Designing a minibinder for a Pedobacter DUF3887 protein

The target is a DUF3887 domain-containing protein from Pedobacter, and the sequence used may be one domain of it. The site spans a helical surface, neighbouring strands and nearby loops.

Target sequence: MRVSLFLLFISFSNVVFAQDKVAEKTIQKFLIDFNSAKYDDIYGTFSSGFKLKMTKEETTKYLSKIHDMIDGFKSAEFKFMQDRNFYYLFSCKDKNINADFLCSINLDGKFDYLTFKRIGGSGNPPIVGKLKQ

Starting minibinder, 83 residues: GIEEAAEEAALDILAAILNGEKPKAGYRPAGFNDDEEIRFLEELIKAVKRILRRVKMSKRDRERLEDVLEFIKLIYKLRKRMQ

Structure prediction before any mutation:
Amino acid sequence: MRVSLFLLFISFSNVVFAQDKVAEKTIQKFLIDFNSAKYDDIYGTFSSGFKLKMTKEETTKYLSKIHDMIDGFKSAEFKFMQDRNFYYLFSCKDKNINADFLCSINLDGKFDYLTFKRIGGSGNPPIVGKLKQ
Amino acid sequence: GIEEAAEEAALDILAAILNGEKPKAGYRPAGFNDDEEIRFLEELIKAVKRILRRVKMSKRDRERLEDVLEFIKLIYKLRKRMQ
């Protein structure tokens, strides 16, 4: 019986490569707010559940430190989604630096979770991108 | 292993600082799960602290390394809270 082949195929198809319009709006707002250092506005896009895990002060420290490492983001490229977990490749204004952004965005367009998995130059995953470019 | 990866990352951070570059932080080998990532951060914090105790460096370089350590500690705290 070939039931396992169908189950494997169905499991593989849980990954979605098409853009999610709610998430795209949230991500574009994040880029604008981040580039303008509007960290309170970014915090306002966190779900109540995420706010229980990350304070406004911690959010400001996290995002401002990243902003100090780079000169801002110029674009976000959607890579894939699985179960409302979104993977975006952010391009920094310095063309040699990219950032891997992993997040969860609920149906209301609020972040349930976000993190920068990598920030760095071309070719190799860096520990953190160049801070003075 | 994880400890070796963390030691290598700490030495890369030190080398970048000594060369007048901003150090890279947050590099993790591909394939680490959440528990392994948390273990990596723990070992990285330990390795950077060892460097601060044992390696002579200028006041400027020490401050830069201490700034990186504070950021790594923040990431670690946030990661543990997200588990």

At the start, binder helix 3 lays F71, L74, L78 and M82 along a target surface that includes F50, M54, Y62, M69 and Y113. A binder loop carrying Y27 and R28 reaches target P126 and K117, and E37 in binder helix 2 forms a salt bridge with the same lysine.

Every structure and binding outcome here comes from prediction, and none is measured. A script picks the substitutions, and each mutant is built on and compared with the running best, initially the starting design.

The first mutant combines A25→E, L74→K and I75→V. Loop residue A25 grazes target I127, while in helix 3 L74 rests against target K61 and Y62, and I75 brushes Y62. Per the model, the set probably lowers affinity for the target. The mutant cannot be placed reliably, but a lysine at 74 would plausibly trade nonpolar packing for repulsion from target K61.

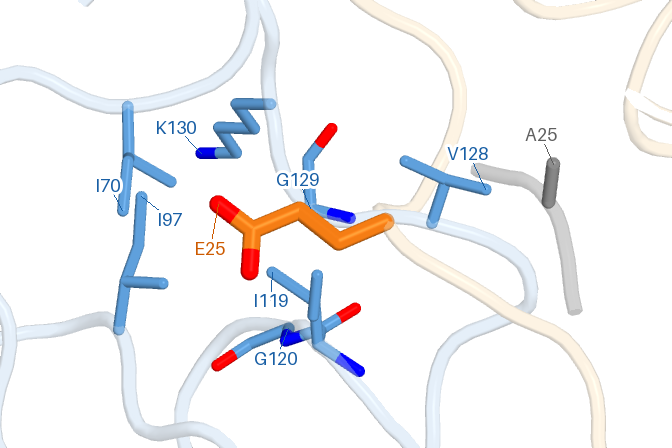
A25→E overlaid on the earlier pose, with the old side chain gray, the new one orange and target residues including I70, I97 and I119 blue. Dashes in these pictures mark polar contacts in a single prediction; the discussion ignores those that don't recur across predictions.

Next come K24→E and E37→D. Loop residue K24 lightly touches target I127, and E37 pairs with target K117. Bearing these substitutions, the binder is predicted to bind with about unchanged strength, and neither is kept. In a shifted pose, E24 meets target G120 and D37 retains the salt bridge, suggesting that a shorter acid can serve.

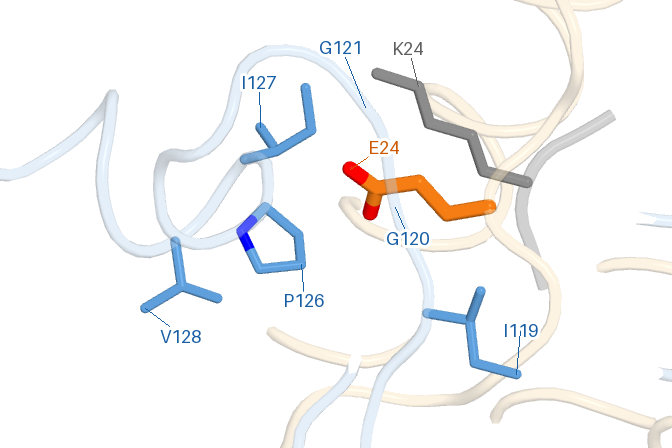
K24→E with target I119, G120 and I127.

A25→L, Y27→R and E37→L change the loop and helix 2 together. A25 skims target I127, Y27 lies against target P126, and E37 pairs with target K117. The predicted call for this trio is that binding is down. No dependable pose emerges. Leucine cannot form the salt bridge and arginine lacks the aromatic ring, so either loss could contribute.

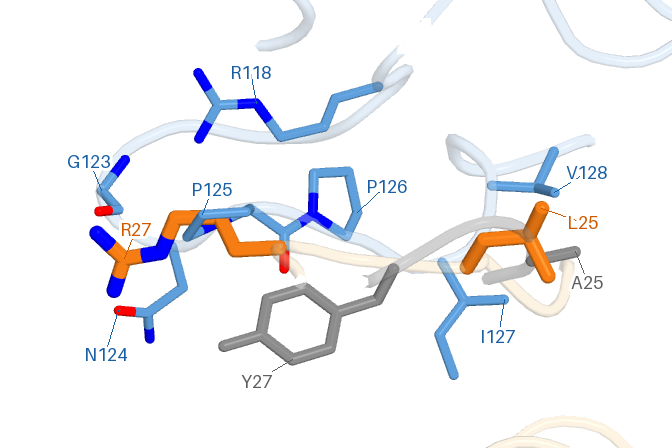
Y27→R and A25→L overlaid on the earlier pose, with target R118, P126 and I127.

Another mutant carries K22→W, A25→V and E37→W. Loop residue K22 has no steady partner, A25 grazes target I127, and E37 bridges to target K117. From what the model says, the combination likely diminishes binding. Its placement is uncertain. Losing the acid at 37 is again a possible cause, as is the bulk of the tryptophans.

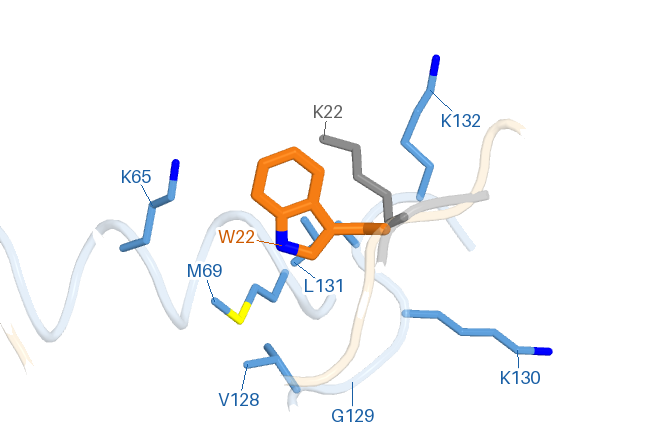
K22→W overlaid on the earlier pose, with target K65, M69 and L131.

A25→P, G26→Y and Y27→V rewrite a stretch of the binder loop. A25 and G26 both brush target I127, G26 also brushes target K117, and Y27 rests on target P126. Per the model, these substitutions probably lower affinity. There are no trustworthy contacts to explain this, though adding proline and removing glycine may restrict the shapes the loop can take.

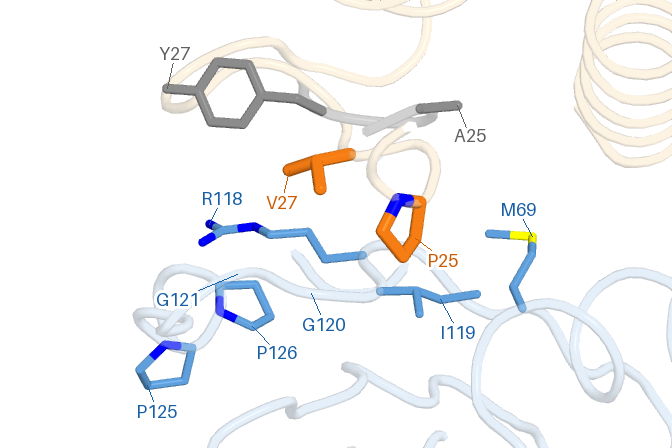
Y27→V and A25→P with target M69, R118 and P126.

P23→I and K24→W sit earlier in that loop, where P23 makes no lasting contact and K24 just reaches target I127. With both substitutions, the binder is expected to bind about as strongly as before, so neither is carried forward. The pose moves, and I23 skims target M69 and G129. W24 nestles against target M69, I70, R118 and L131 and shares a backbone hydrogen bond with G129, while binder D67 gains a salt bridge to target K65. The contacts do not explain why these additions yield no gain.

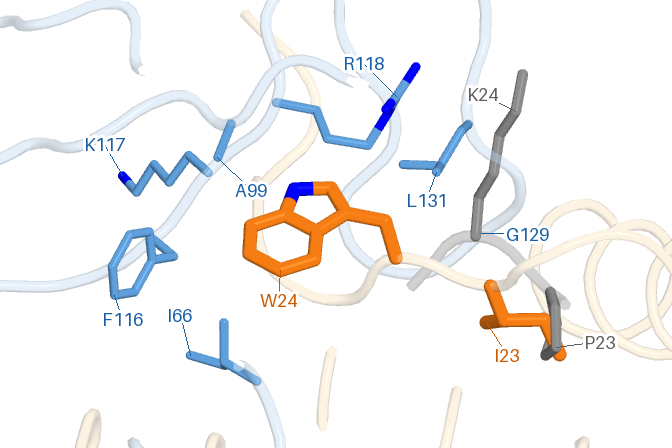
K24→W and P23→I with target F116, R118, G129 and L131, the old binder overlaid on the new pose.

L78→R and M82→N alter the end of helix 3. L78 sits against target M54 and Y62, and M82 against target F50, K53 and Y113. The model's call for the pair is that binding is down. No reliable pose is found. A charged and a polar side chain probably suit this largely nonpolar patch poorly, although their effects cannot be separated.

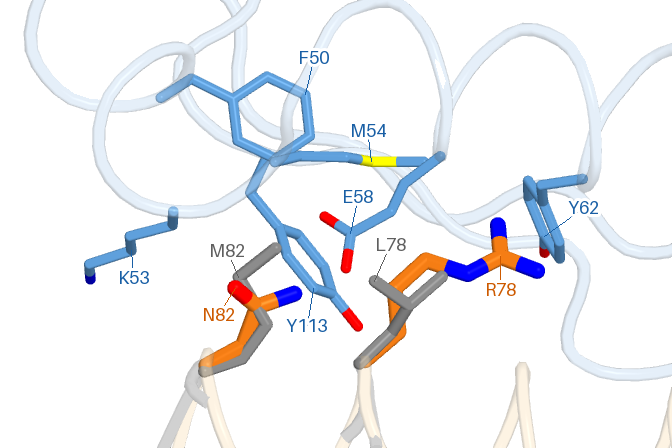
M82→N and L78→R overlaid on the earlier pose, with target F50, M54, Y62 and Y113.

P23→L arrives with F71→V. P23 has no stable target contact, whereas F71 in helix 3 lies among target Y62, K65 and M69. From what the model says, the pair likely weakens binding. The bound arrangement is unresolved. Valine may be too short to fill the ring's space, and it is also less favourable in a helix.

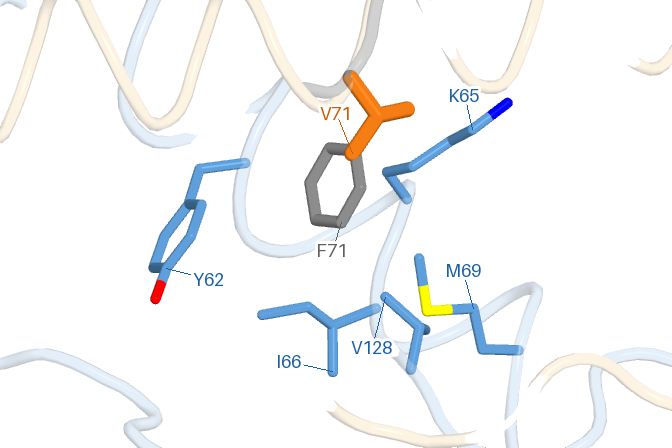
F71→V overlaid on the earlier pose, with target Y62, K65 and M69.

K22→R and G26→N return to the loop, where K22 lacks a regular partner and G26 grazes target K117 and I127. Per the model, they probably leave affinity about the same, and they are not kept. The binder shifts, with R22 lying against target M69 and hydrogen bonding to its backbone, and N26 brushing target R118 and I119. These contacts may simply replace others of similar worth.

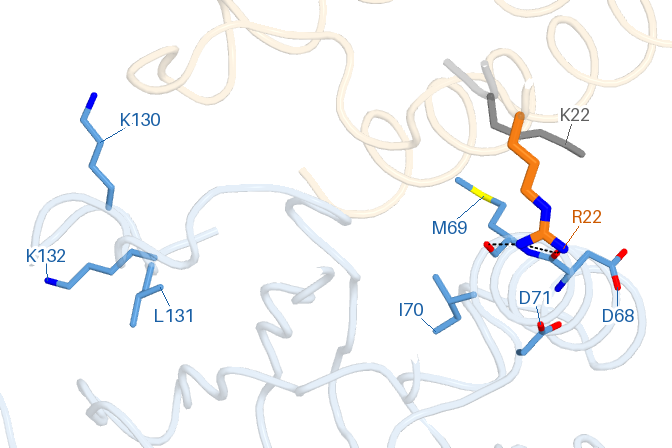
K22→R with target D68, M69 and D71.

K24→P and G26→Y replace loop residues that only skim target I127 and, for G26, target K117. Bearing this pair, the binder is predicted to bind with roughly unchanged strength, and the starting design remains the running best. The pose is uncertain, so contacts cannot explain the result or show that either side chain fits.

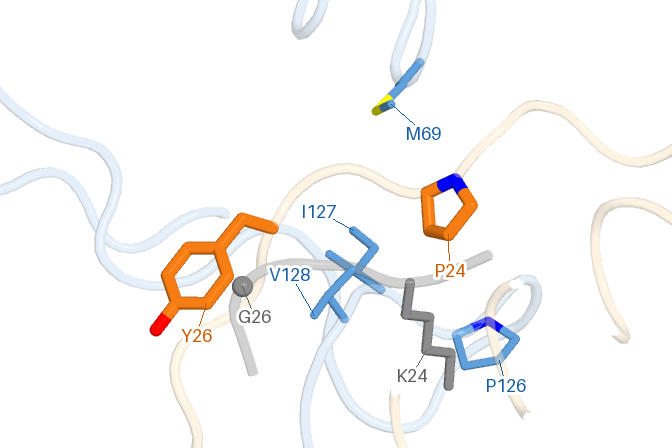
G26→Y and K24→P with target M69, P126 and I127.

The next mutant joins K24→L to M82→F. K24 lightly touches target I127, and M82 rests on target F50, K53 and Y113. The computed call is that binding is up, and this mutant becomes the running best. F82 keeps the same partners in a shifted pose, binder L24 and K22 both meet target M69, and binder D67 pairs with target K65. A ring may fit the aromatic patch better, and leucine may suit the nonpolar methionine, but neither substitution is tested alone.

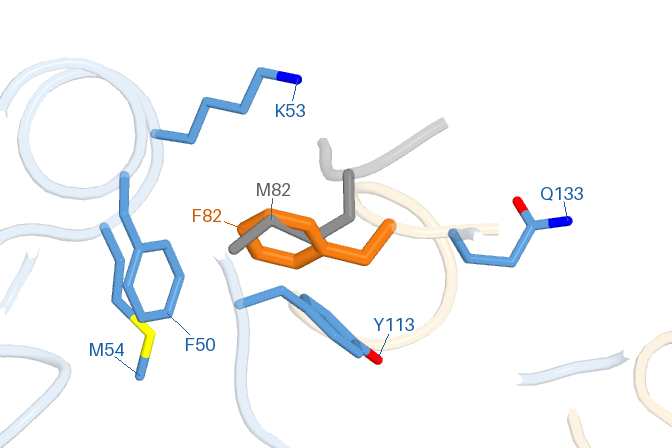
M82→F with target F50, K53, M54 and Y113.

On that background come G26→L and D67→L. G26 now brushes target I119 and G120, and D67 in helix 3 bridges to target K65. From what the model says, the pair likely diminishes binding. L26 settles against target I119, but L67 finds no steady partner. The lost charge pair or reduced loop flexibility may outweigh the added packing.

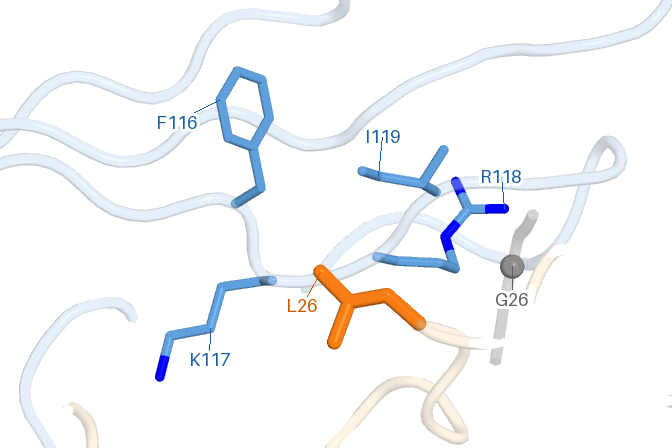
G26→L with target F116, K117, R118 and I119, the old binder overlaid on the new pose.

F71→W and K77→E both fall in helix 3. F71 contacts target Y62, K65 and M69, and K77 forms a salt bridge with target E58. Per the model, the pair probably lowers affinity by a large margin. The binder cannot be positioned with confidence. Glutamate would plausibly repel target E58, and tryptophan may be too big for the space at 71.

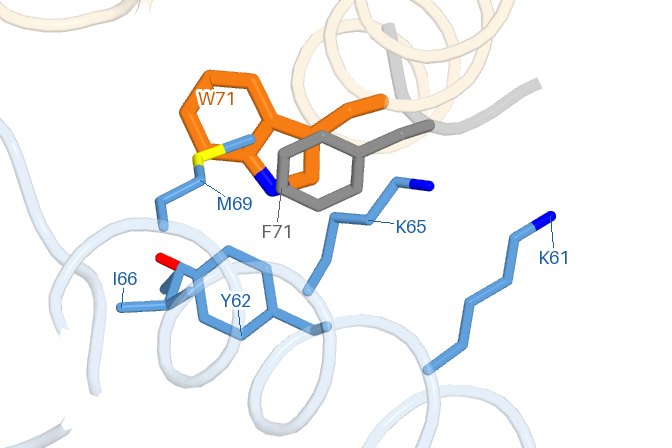
F71→W with target Y62, K65 and M69.

P23→F is paired with F82→Y. P23 grazes target M69, and F82 sits against target F50, K53 and Y113. Carrying these substitutions, the binder is predicted to bind far less strongly. No dependable pose is available. The tyrosine hydroxyl might be buried without a partner, or replacing proline might disturb the loop.

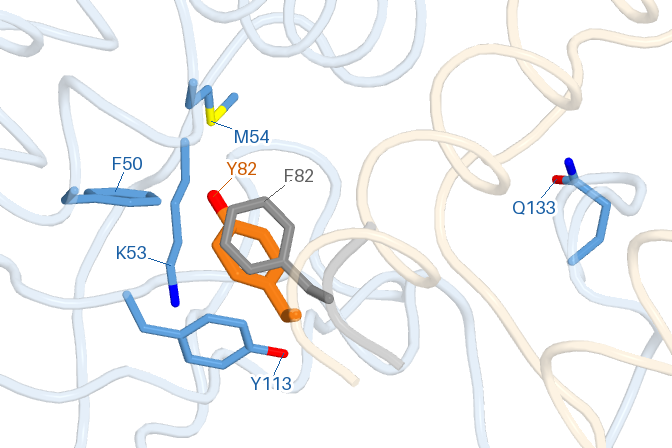
F82→Y with target F50, K53 and Y113.

L24→Q and E37→P change the loop residue resting on target M69 and the helix 2 residue paired with target K117. Here the predicted call is that binding is down. The pose shifts and neither new residue holds a target contact. Glutamine is probably a poorer match for methionine, while proline removes the charge and may distort the helix.

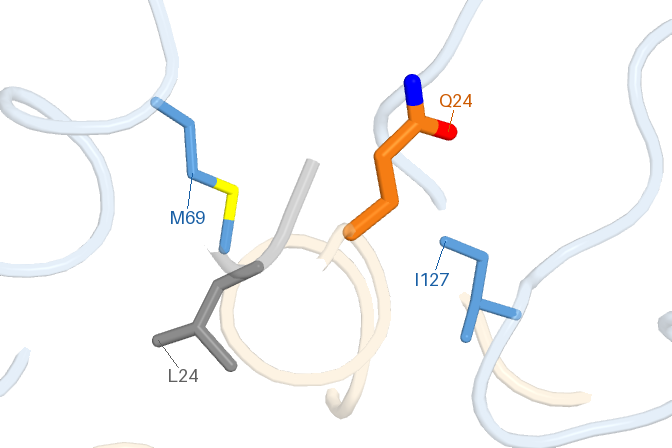
L24→Q with target M69 and I127.

A25→V, L74→F and Y76→R follow. A25 skims target M69 and I119, L74 lies against target K61 and Y62, and Y76 in helix 3 has no steady target contact. From what the model says, the set likely enhances binding, and all three join the running best. In the adjusted pose, V25 presses on target M69, F74 reaches target E58 as well as K61 and Y62, and R76 stays unengaged. Binder R28 now leans on target K117, while binder D67 loses its salt bridge, so that pair appears dispensable. Fuller packing at 25 and 74 is a plausible reason, though no substitution is isolated.

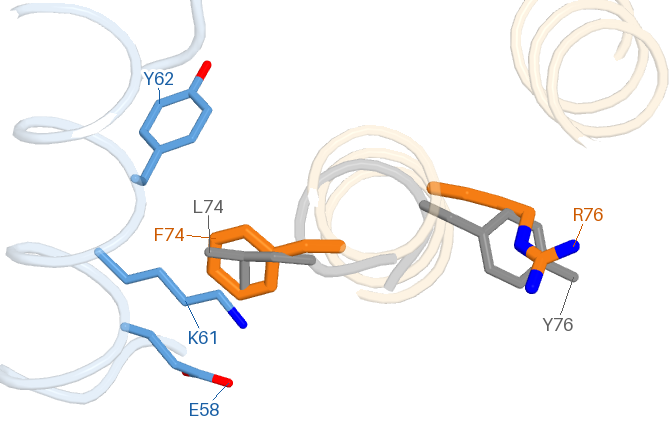
L74→F and Y76→R with target E58, K61 and Y62.

V25→W and K77→N replace the valine against target M69 and the lysine paired with target E58. Per the model, they probably lower affinity. The binder moves, W25 only grazes target M69, F116 and I119, N77 has no lasting partner, and binder R28 comes off target K117. Excess bulk at 25 and the missing salt bridge could both matter.

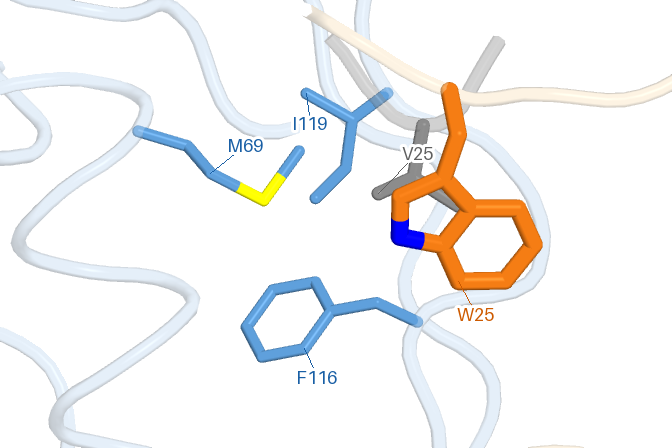
V25→W with target M69, F116 and I119.

Y27→F and R28→A change adjacent loop residues, which rest on target R118 and K117 respectively. Bearing both, the binder is predicted to bind more strongly, and it becomes the running best. The pose shifts so that F27 lies among target M69, F116, K117, R118 and I119, while A28 just touches K117 and R118. Binder I75 gains packing against target Y62 as binder F71 loses it. Dropping the hydroxyl may let the ring settle into a less polar spot, and the smaller neighbour may make room.

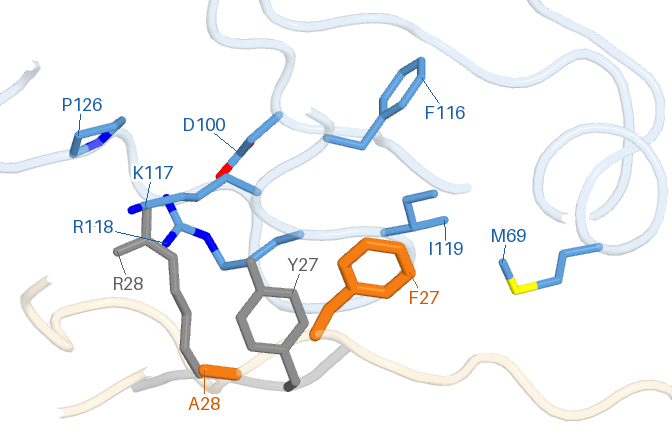
Y27→F and R28→A with target M69, F116, K117, R118 and I119.

This mutant is the overall best, carrying K24→L, A25→V, Y27→F, R28→A, L74→F, Y76→R and M82→F. It is predicted to bind far better than the starting design, and its interface is modelled with confidence.

Final sequence: GIEEAAEEAALDILAAILNGEKPLVGFAPAGFNDDEEIRFLEELIKAVKRILRRVKMSKRDRERLEDVLEFIKFIRKLRKRFQ

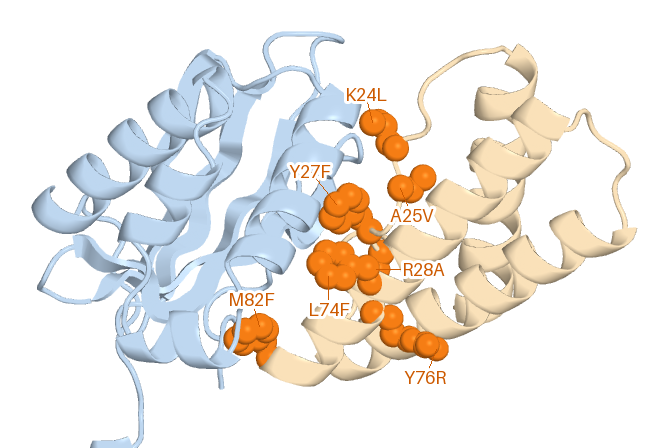
The whole final complex, with the target pale blue, the binder pale orange and side chains that differ from the start as orange spheres.

The predictions favor a nonpolar face on binder helix 3, rich in phenylalanine. F71 covers target K65 and M69, F74 covers target E58, K61 and Y62, and I75 and L78 meet target Y62, with L78 also on target M54. F82 occupies the patch formed by target F50, K53, M54 and Y113. In the binder loop they favor moderate nonpolar side chains, L24 against target I97 and V25 against target M69, along with a phenylalanine at 27 between M69 and the target strand from F116 to I119.

Around this core, the predictions favor matched charges: acids at binder 34 and 37 for target K117, and bases at binder 77 and 81 for target E58. Binder K22 and R81 add hydrogen bonds to the target backbone at D68 and K53 respectively.

The predictions disfavor charged or polar residues at binder 74, 78 and 82, tyrosine at 82, valine or tryptophan at 71, tryptophan at 25, and loss of the acid at 37 or the base at 77. Extra loop contacts do not always raise predicted affinity. Because every mutant carries more than one substitution, each of these preferences is an inference from combined changes.